# Mutating a minibinder against a DeoR/GlpR family regulator

The target is a bacterial DeoR/GlpR family DNA-binding transcription regulator, possibly just one domain of it.

Target sequence: MQQSLINDNSSVIFDSSTTVETVIPHLSDKNILAVTNSLTNANRLARNKKCDIKILPGNLHKEQMFLYGSETIQKIEKYHVDYVLLGVFAISDKGLFIHTEEEGLVKRQMVMQGTTVIAVADHTKINTTGFFKVCDLSWINYLVTDELPESSFIQSLQDNNVELILTNT

Starting minibinder: SVLEALRGMGFRSEQLRRFLAEFEETLDRFEAIRDPGDRDRQWLRGQLQRIMPKMLWLMEEEGYPGVEYIRAVFERWLEENQ

A model of the two together, with the target as the first chain:
């Protein structure tokens, strides 16, 4: 993950994702206003003394420790942030997908609220799908991943103005 | 024009009004440039691609008319301004 994408003194929505969790330590020297629905991400963010944290309300998903539901979505709608750091379950030329509507609706609203949307995914998520479509590929600005994708997928990113960033370089 | 069509929709939702305001501000900033070059046009293209897909999707979800026409105009503009 290229932490240089996220500027000091910015606002960020942190999606509930283990991949997003790995980014948080790299932001420890930055002054961030953080918004998250993830209790695990909130706990990690709390270790950064420069970070102000707003925890989104809602129903608790006990297995993955995130908050969801209509109350969560309604609160997200009130915020406008510089960056959205989005964990990706599945991504292809057809868009971003996930298994459940309840989780997908929260992710979709997050994407709507940010000026710059940074999607993070390992290579195993590329050219896969899911039950619920979160959004079109054109809704994100950056895809951060660990391996160079196939040329046809790179062309799809370019066609949708998505900048590819490799973390293993 | 696309801007006149969008202004005439009478958007009631806060998010659609925000997208329209961003679209208007983007156009105003581009029009204020005295001698726009390729970097300025790339900036304009990038901003419109950030705003328009989300706005058009939300317009369709909220039942506003003319979305297919505006999408077609925008997609043609992108092809002509590569």
């Amino acid at each position: 993950m290229q932490q240089s994408l996220i500027n000091d003194n910015s606002s960020v929505i942190f999606d509930s994702s283990t991949t997003v969790e790995t980014v948080i330590p790299h932001l420890s020297d930055k002054n961030i206003l953080a918004v998250t629905n993830s209790l695990t991400n909130a706990n990690r963010l709390a270790r950064n003394k420069k970070c102000d944290i707003k925890i989104l309300p809602g129903n608790l998903h006990k297995e993955q420790m995130f908050l969801y539901g209509s109350e969560t979505i309604q609160k997200i709608e009130k915020y406008h942030v510089d960056y959205v750091l989005l964990g990706v379950f599945a991504i292809s030329d057809k868009g971003l997908f996930i298994h459940t509507e309840e989780e997908g609706l929260v992710k979709r609203q997050m994407v709507m609220q940010g000026t710059t949307v940074i999607a993070v995914a390992d290579h195993t998520k590329i050219n896969t799908t899911g039950f619920f479509k979160v959004c079109d590929l054109s809704w994100i600005n950056y895809l951060v991943t660990d391996e160079l994708p196939e040329s046809s997928f790179i062309q799809s990113l370019q066609d949708n103005n998505v900048e590819l960033i490799l973390t293993n370089t | 024009s696309v801007l006149e069509a969008l202004r005439g929709m009478g958007f009631r939702s806060e998010q659609l009004r925000r997208f329209l305001a961003e679209f208007e501000e983007t156009l105003d900033r581009f029009e204020a440039i005295r001698d726009p070059g390729d970097r300025d046009r790339q900036w304009l293209r990038g901003q419109l691609q950030r705003i328009m897909p989300k706005m058009l999707w939300l317009m369709e979800e909220e039942g506003y008319p003319g979305v297919e026409y505006i999408r077609a105009v925008f997609e043609r503009w992108l092809e002509e301004n590569q």

All structures and binding effects described here are computed, not measured.

## 1. Q15M/F19W

Q15M/F19W is a far poorer predicted binder than the starting design. Both positions lie on the binder's second helix, where Q15 hydrogen bonds to target Q109 and Q113, and F19 rests against target M112. Methionine cannot replace the amide's hydrogen bonds, and tryptophan needs more room than phenylalanine. Either could be responsible, and the mutant has no reliable bound structure to help us decide.

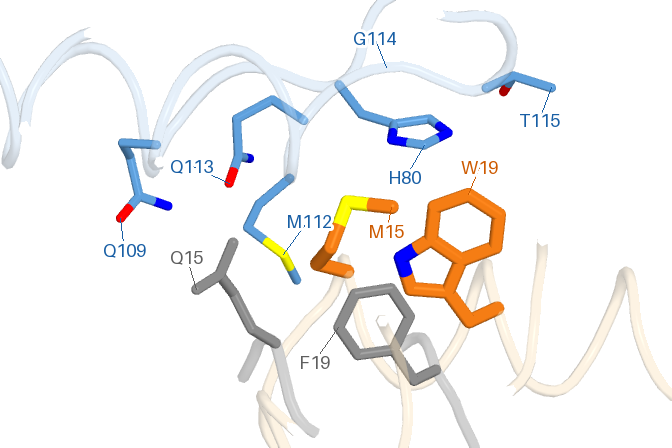
Q15M/F19W near target Q109, M112 and Q113, with old side chains in gray, new ones in orange and target residues in blue. Only one of the repeated predictions is pictured each time, with dashes for its possible hydrogen bonds; the text counts only contacts that most of the models share.

## 2. Q49H/K54R

With Q49H/K54R, on the binder's third helix, predicted binding is much weaker. In the starting design, Q49 touches target N161, while K54 lies against target M112 and W139 and hydrogen bonds to the backbone of V111. Lysine suits such a site, offering a greasy stem and a compact polar tip. Arginine keeps the charge, but its broad guanidinium may not fit. The mutant cannot be placed with confidence, and the histidine may share the blame.

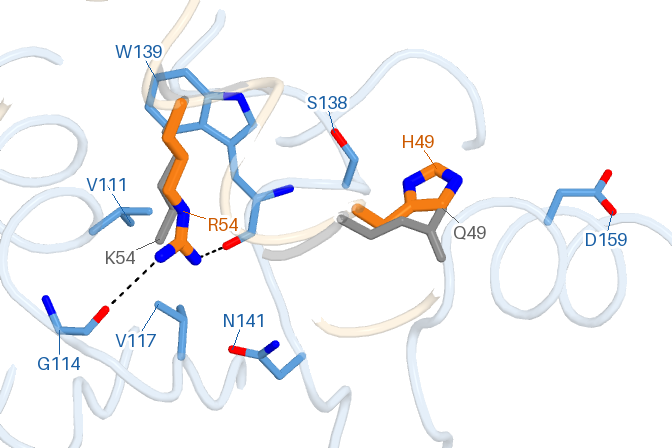
Q49H/K54R, with target V111, S138, W139 and N141.

## 3. R50Q/K54R

R50Q/K54R also underperforms the starting design in silico by a wide margin. Binder R50 originally leans on target T115, and glutamine shortens that side chain and removes its charge. Again no convincing complex emerges. K54R is common to this design and the previous one, which makes it the natural suspect, although it is never tested alone.

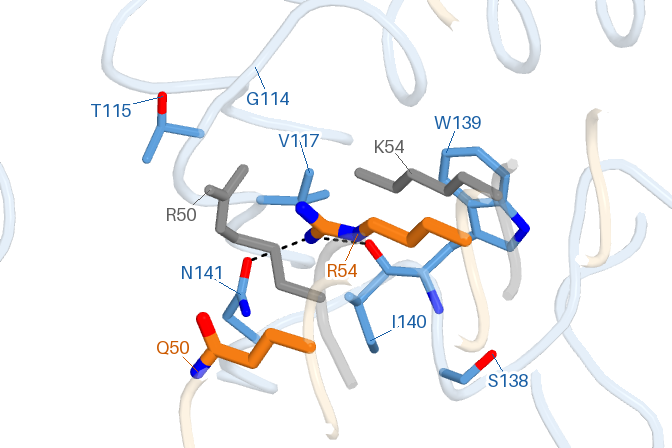
R50Q/K54R, with target T115, W139, I140 and N141.

## 4. Q15N/R18N

The predicted effect of Q15N/R18N is negative. Binder R18 both hydrogen bonds to and lies against H80, in a target loop, while binder Q15 reaches Q109 and Q113 on a target helix. Asparagine is still polar, but it is shorter than either residue and less favorable in a helix. Lost reach is a plausible explanation, though the mutant's placement is too uncertain to show it.

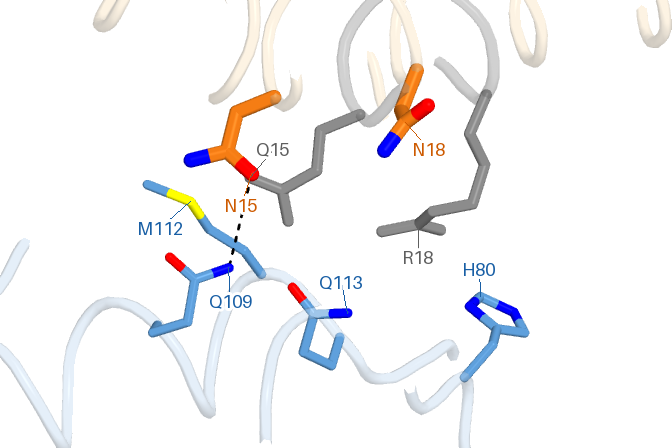
Q15N/R18N, with target H80, Q109, M112 and Q113.

## 5. R50Y/L58F

R50Y/L58F is predicted to be strongly deleterious. It puts aromatic rings at two positions on the binder's third helix: R50, beside target T115, and L58, which contacts target M112. Leucine is already a good hydrophobic partner for methionine, and the stiffer rings may crowd the interface. With no dependable pose that remains a guess, and the starting design is still the running best.

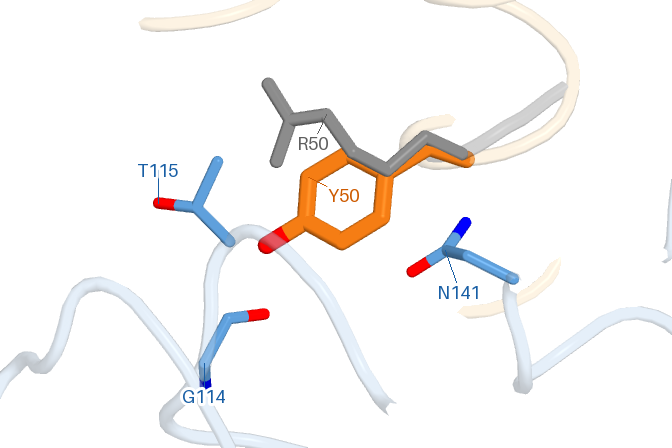
R50Y, with the variant laid onto the earlier design's pose, near target G114, T115 and N141.

## 6. F19L/R50K

F19L/R50K is a far better predicted binder than the starting design. Binder L19 only grazes target M112, where phenylalanine made real contact. Position 50 changes partners: in place of T115, the lysine lies against target I140, N141 and N161 and hydrogen bonds to the backbone of S138, I140, N160 and N161. Backbone carbonyls are good acceptors for an ammonium group.

The neighbors adjust too. Binder W43 now contacts target T115, and binder Q47 hydrogen bonds to the T115 backbone and to N141. Meanwhile, binder R18 stops packing against target H80, and binder W57 loses target M112. The smaller residue at 19 may let the helices settle differently, but the two mutations cannot be separated here. Both are carried forward in the new running best.

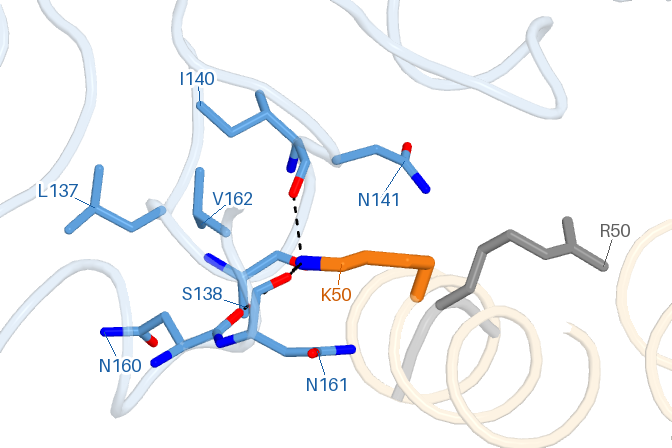
R50K, with target S138, I140, N141, N160 and N161.

## 7. Q15N/Q49F

Adding Q15N/Q49F makes predicted binding weaker than in the running best. Binder N15 keeps the hydrogen bond that Q15 now makes to target Q113. Binder F49 lies against target N160 and N161, whereas the glutamine only brushed S138 and N161. The binder also recovers the contacts of R18 with target H80 and of W57 with target M112.

The cost appears elsewhere: binder W43 leaves target T115, and binder Q47 loses its hydrogen bonds to the T115 backbone and N141. My reading is that the added packing does not make up for those losses, whichever mutation causes them.

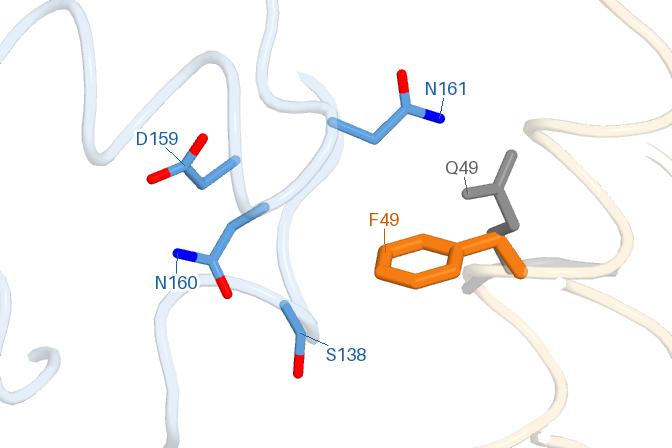
Q49F, with target S138, D159, N160 and N161.

## 8. Q49F/K54V

The predicted effect of Q49F/K54V is strongly negative. In the running best, binder Q49 is marginal, but binder K54 lies against target V111, M112 and W139 and hydrogen bonds to the V111 backbone. Valine is short, has no side-chain donor and is a poorer helix former. The mutant has no trustworthy pose, whereas the previous design had one with F49, so K54V is the likelier cause.

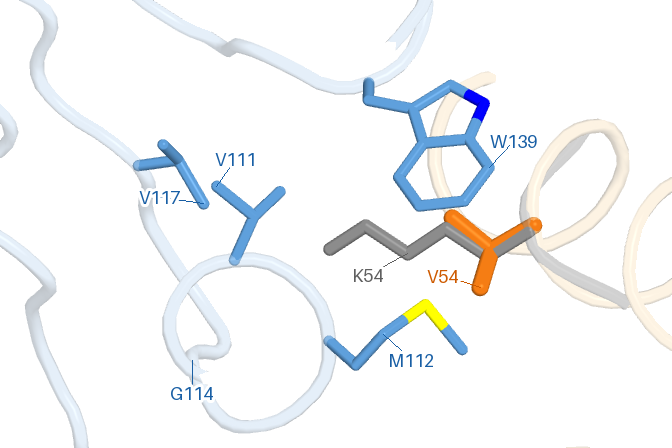
K54V, with the variant laid onto the earlier design's pose, near target V111, M112 and W139.

## 9. R18K/P53I

R18K/P53I falls far short of the running best in silico. Binder R18 hydrogen bonds to target H80 and the M112 backbone, a bridging job that suits a guanidinium better than lysine's single amine. Binder P53, in the third helix, sits against target S138. Replacing a helical proline can look like a repair, but this one may shape the helix to fit the target, or leave too little room for isoleucine. No clear binding mode is found to test either idea.

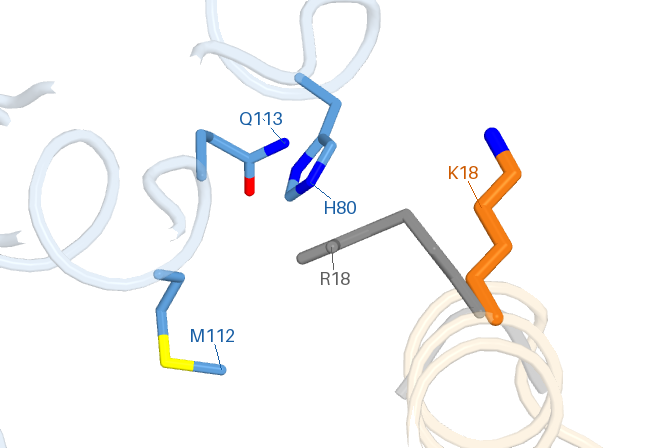
R18K, with the variant laid onto the earlier design's pose, near target H80, M112 and Q113.

## 10. Q42R/K50R

Q42R/K50R is predicted to be beneficial. Binder position 42, on the third helix, has no consistent target contact as either glutamine or arginine. The restored R50 hydrogen bonds to the backbone of target I140 and N161 and lies against N141, a narrower set of partners than lysine had. Binder R18 regains its packing on target H80, and binder K54 adds a hydrogen bond to the target W139 backbone. The contacts of binder W43, P53 and K54 with target T115, S138 and V111, respectively, are lost.

These trades do not clearly explain the gain. They do suggest that lysine at 50 is not essential, because this new running best differs from the start only by F19L/Q42R.

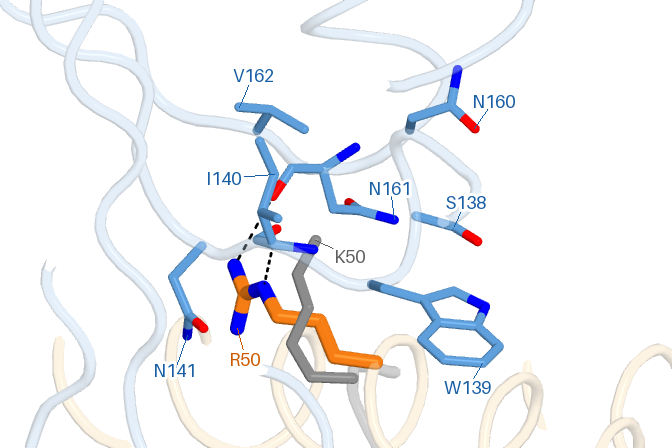
K50R, with target I140, N141, N160 and N161.

## 11. Q15V/E22T

Predicted binding is much weaker with Q15V/E22T. In the running best, binder Q15 hydrogen bonds to target Q109, and binder E22 just skims target T115. Valine cannot make that hydrogen bond, and both new residues are β-branched, which may unsettle the second helix. The mutant's position on the target is unresolved, so both explanations stay open.

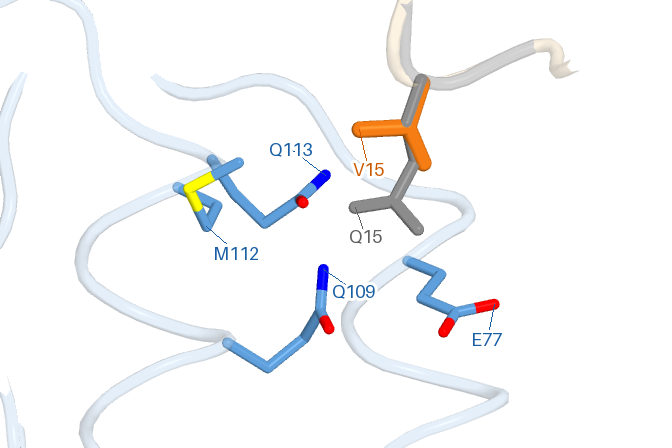
Q15V, with the variant laid onto the earlier design's pose, near target E77, Q109, M112 and Q113.

## 12. Q47Y/P53I

Q47Y/P53I is a much poorer predicted binder than the running best. The amide of binder Q47 links the target's T115 backbone and N141, and a rigid tyrosine is unlikely to reproduce that geometry. Binder P53 now rests on target W139. As in design 9, P53I comes with the loss of a credible complex, but in each case its companion mutation also alters a hydrogen-bonding residue.

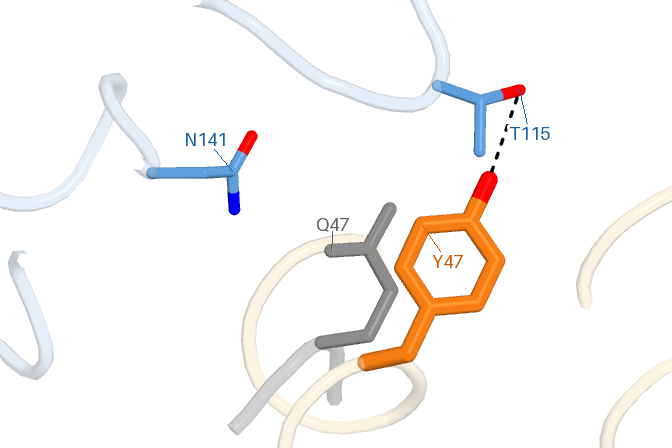
Q47Y, with target T115 and N141.

## 13. R50K/K54V

R50K/K54V is predicted to be highly deleterious. It changes the binder residue that bonds to the backbone of target I140 and N161, and removes K54, which bonds to the backbone of target V111 and W139 while lying against M112 and W139. The mutant does not dock convincingly. Since K50 is well accommodated in design 6, suspicion falls again on valine's short reach and missing amine.

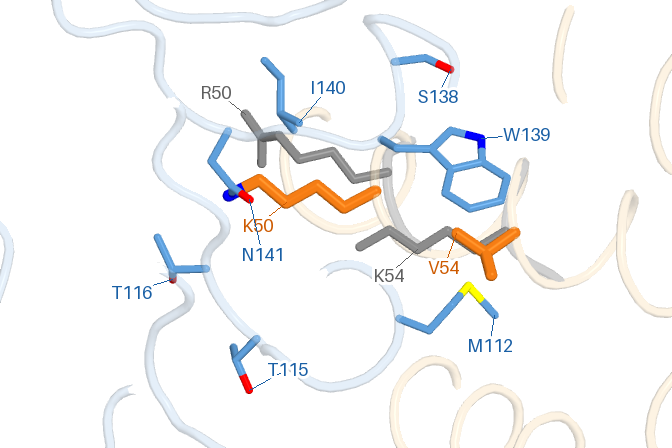
R50K/K54V, with the variant laid onto the earlier design's pose, near target M112, W139, I140 and N141.

## 14. Q47V/R50A

In silico, Q47V/R50A underperforms the running best severely. Binder Q47 and R50 sit a helical turn apart, and together they engage target N141 and the backbone of T115, I140 and N161. Small nonpolar side chains can supply none of their hydrogen bonds. That probably explains why no firm pose is found, though the share of each mutation is unknown.

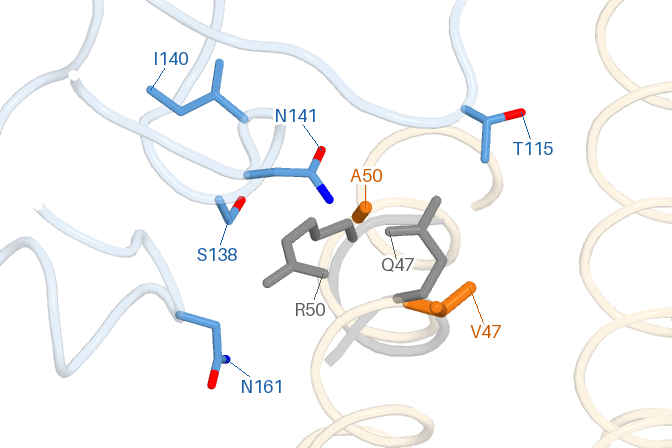
Q47V/R50A, with the variant laid onto the earlier design's pose, near target T115, I140, N141 and N161.

## 15. W57F/I70V

W57F/I70V outperforms the running best in silico. Binder W57 lies against target R108 and W139, and F57 keeps those contacts while adding M112. The smaller ring may nestle more easily among the arginine stem, the methionine and the indole. Position 70, on the binder's fourth helix, makes no persistent target contact before or after, but an effect through the fold cannot be excluded. Both mutations are kept.

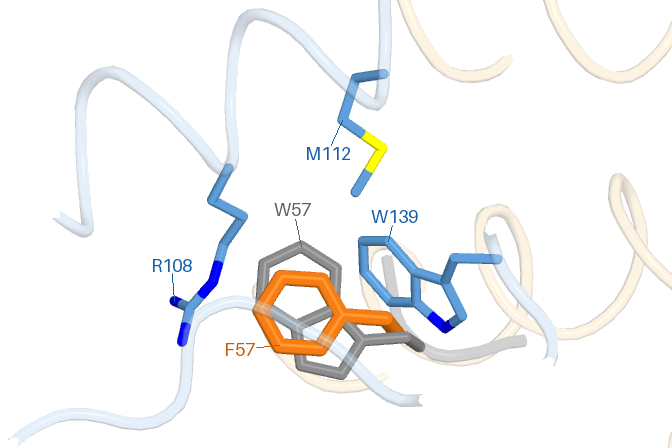
W57F, with target R108, M112 and W139.

## What this target wants from a binder

The best design overall is design 15, which carries F19L/Q42R/W57F/I70V. It is a far better predicted binder than the start, and its interface is modelled with confidence.

Final sequence: SVLEALRGMGFRSEQLRRLLAEFEETLDRFEAIRDPGDRDRRWLRGQLQRIMPKMLFLMEEEGYPGVEYVRAVFERWLEENQ

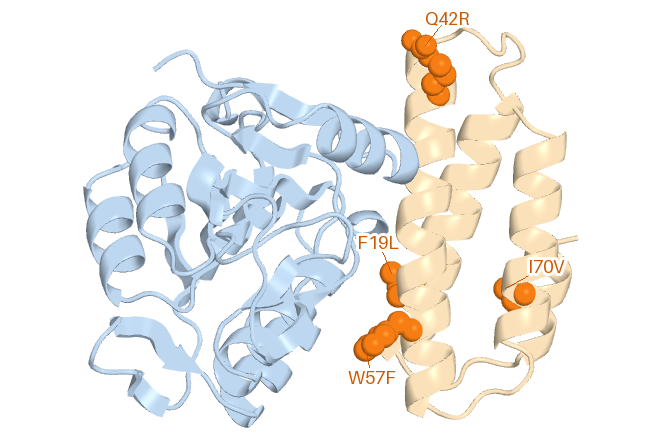
The whole final complex, with the target in pale blue, the binder in pale orange and the side chains that differ from the start as orange spheres.

The predictions favor a compact hydrophobic center on target M112 and W139. Binder P53 covers W139, L58 covers M112, and F57 touches both as well as R108. Binder K54 lays its stem on M112 and W139 and hydrogen bonds to the W139 backbone. Every design with arginine or valine there fares much worse, so lysine is the choice to keep.

Around this center, the predictions favor long polar side chains. On the binder's second helix, Q15 reaches target Q109, and R18 engages H80, Q113 and the M112 backbone. On the third, Q47 bonds to target N141 and the T115 backbone, Q49 bonds to N161, and R50 lies on N141 while bonding to the N161 backbone. Position 50 accepts either arginine or lysine.

The modelled results argue against shortening these polar residues, making them hydrophobic or replacing P53 with isoleucine. Extra bulk at 19 and 58 also looks unpromising, whereas the better designs have smaller hydrophobic residues at 19 and 57. Because all the mutations come in pairs, these preferences at individual positions remain inferences.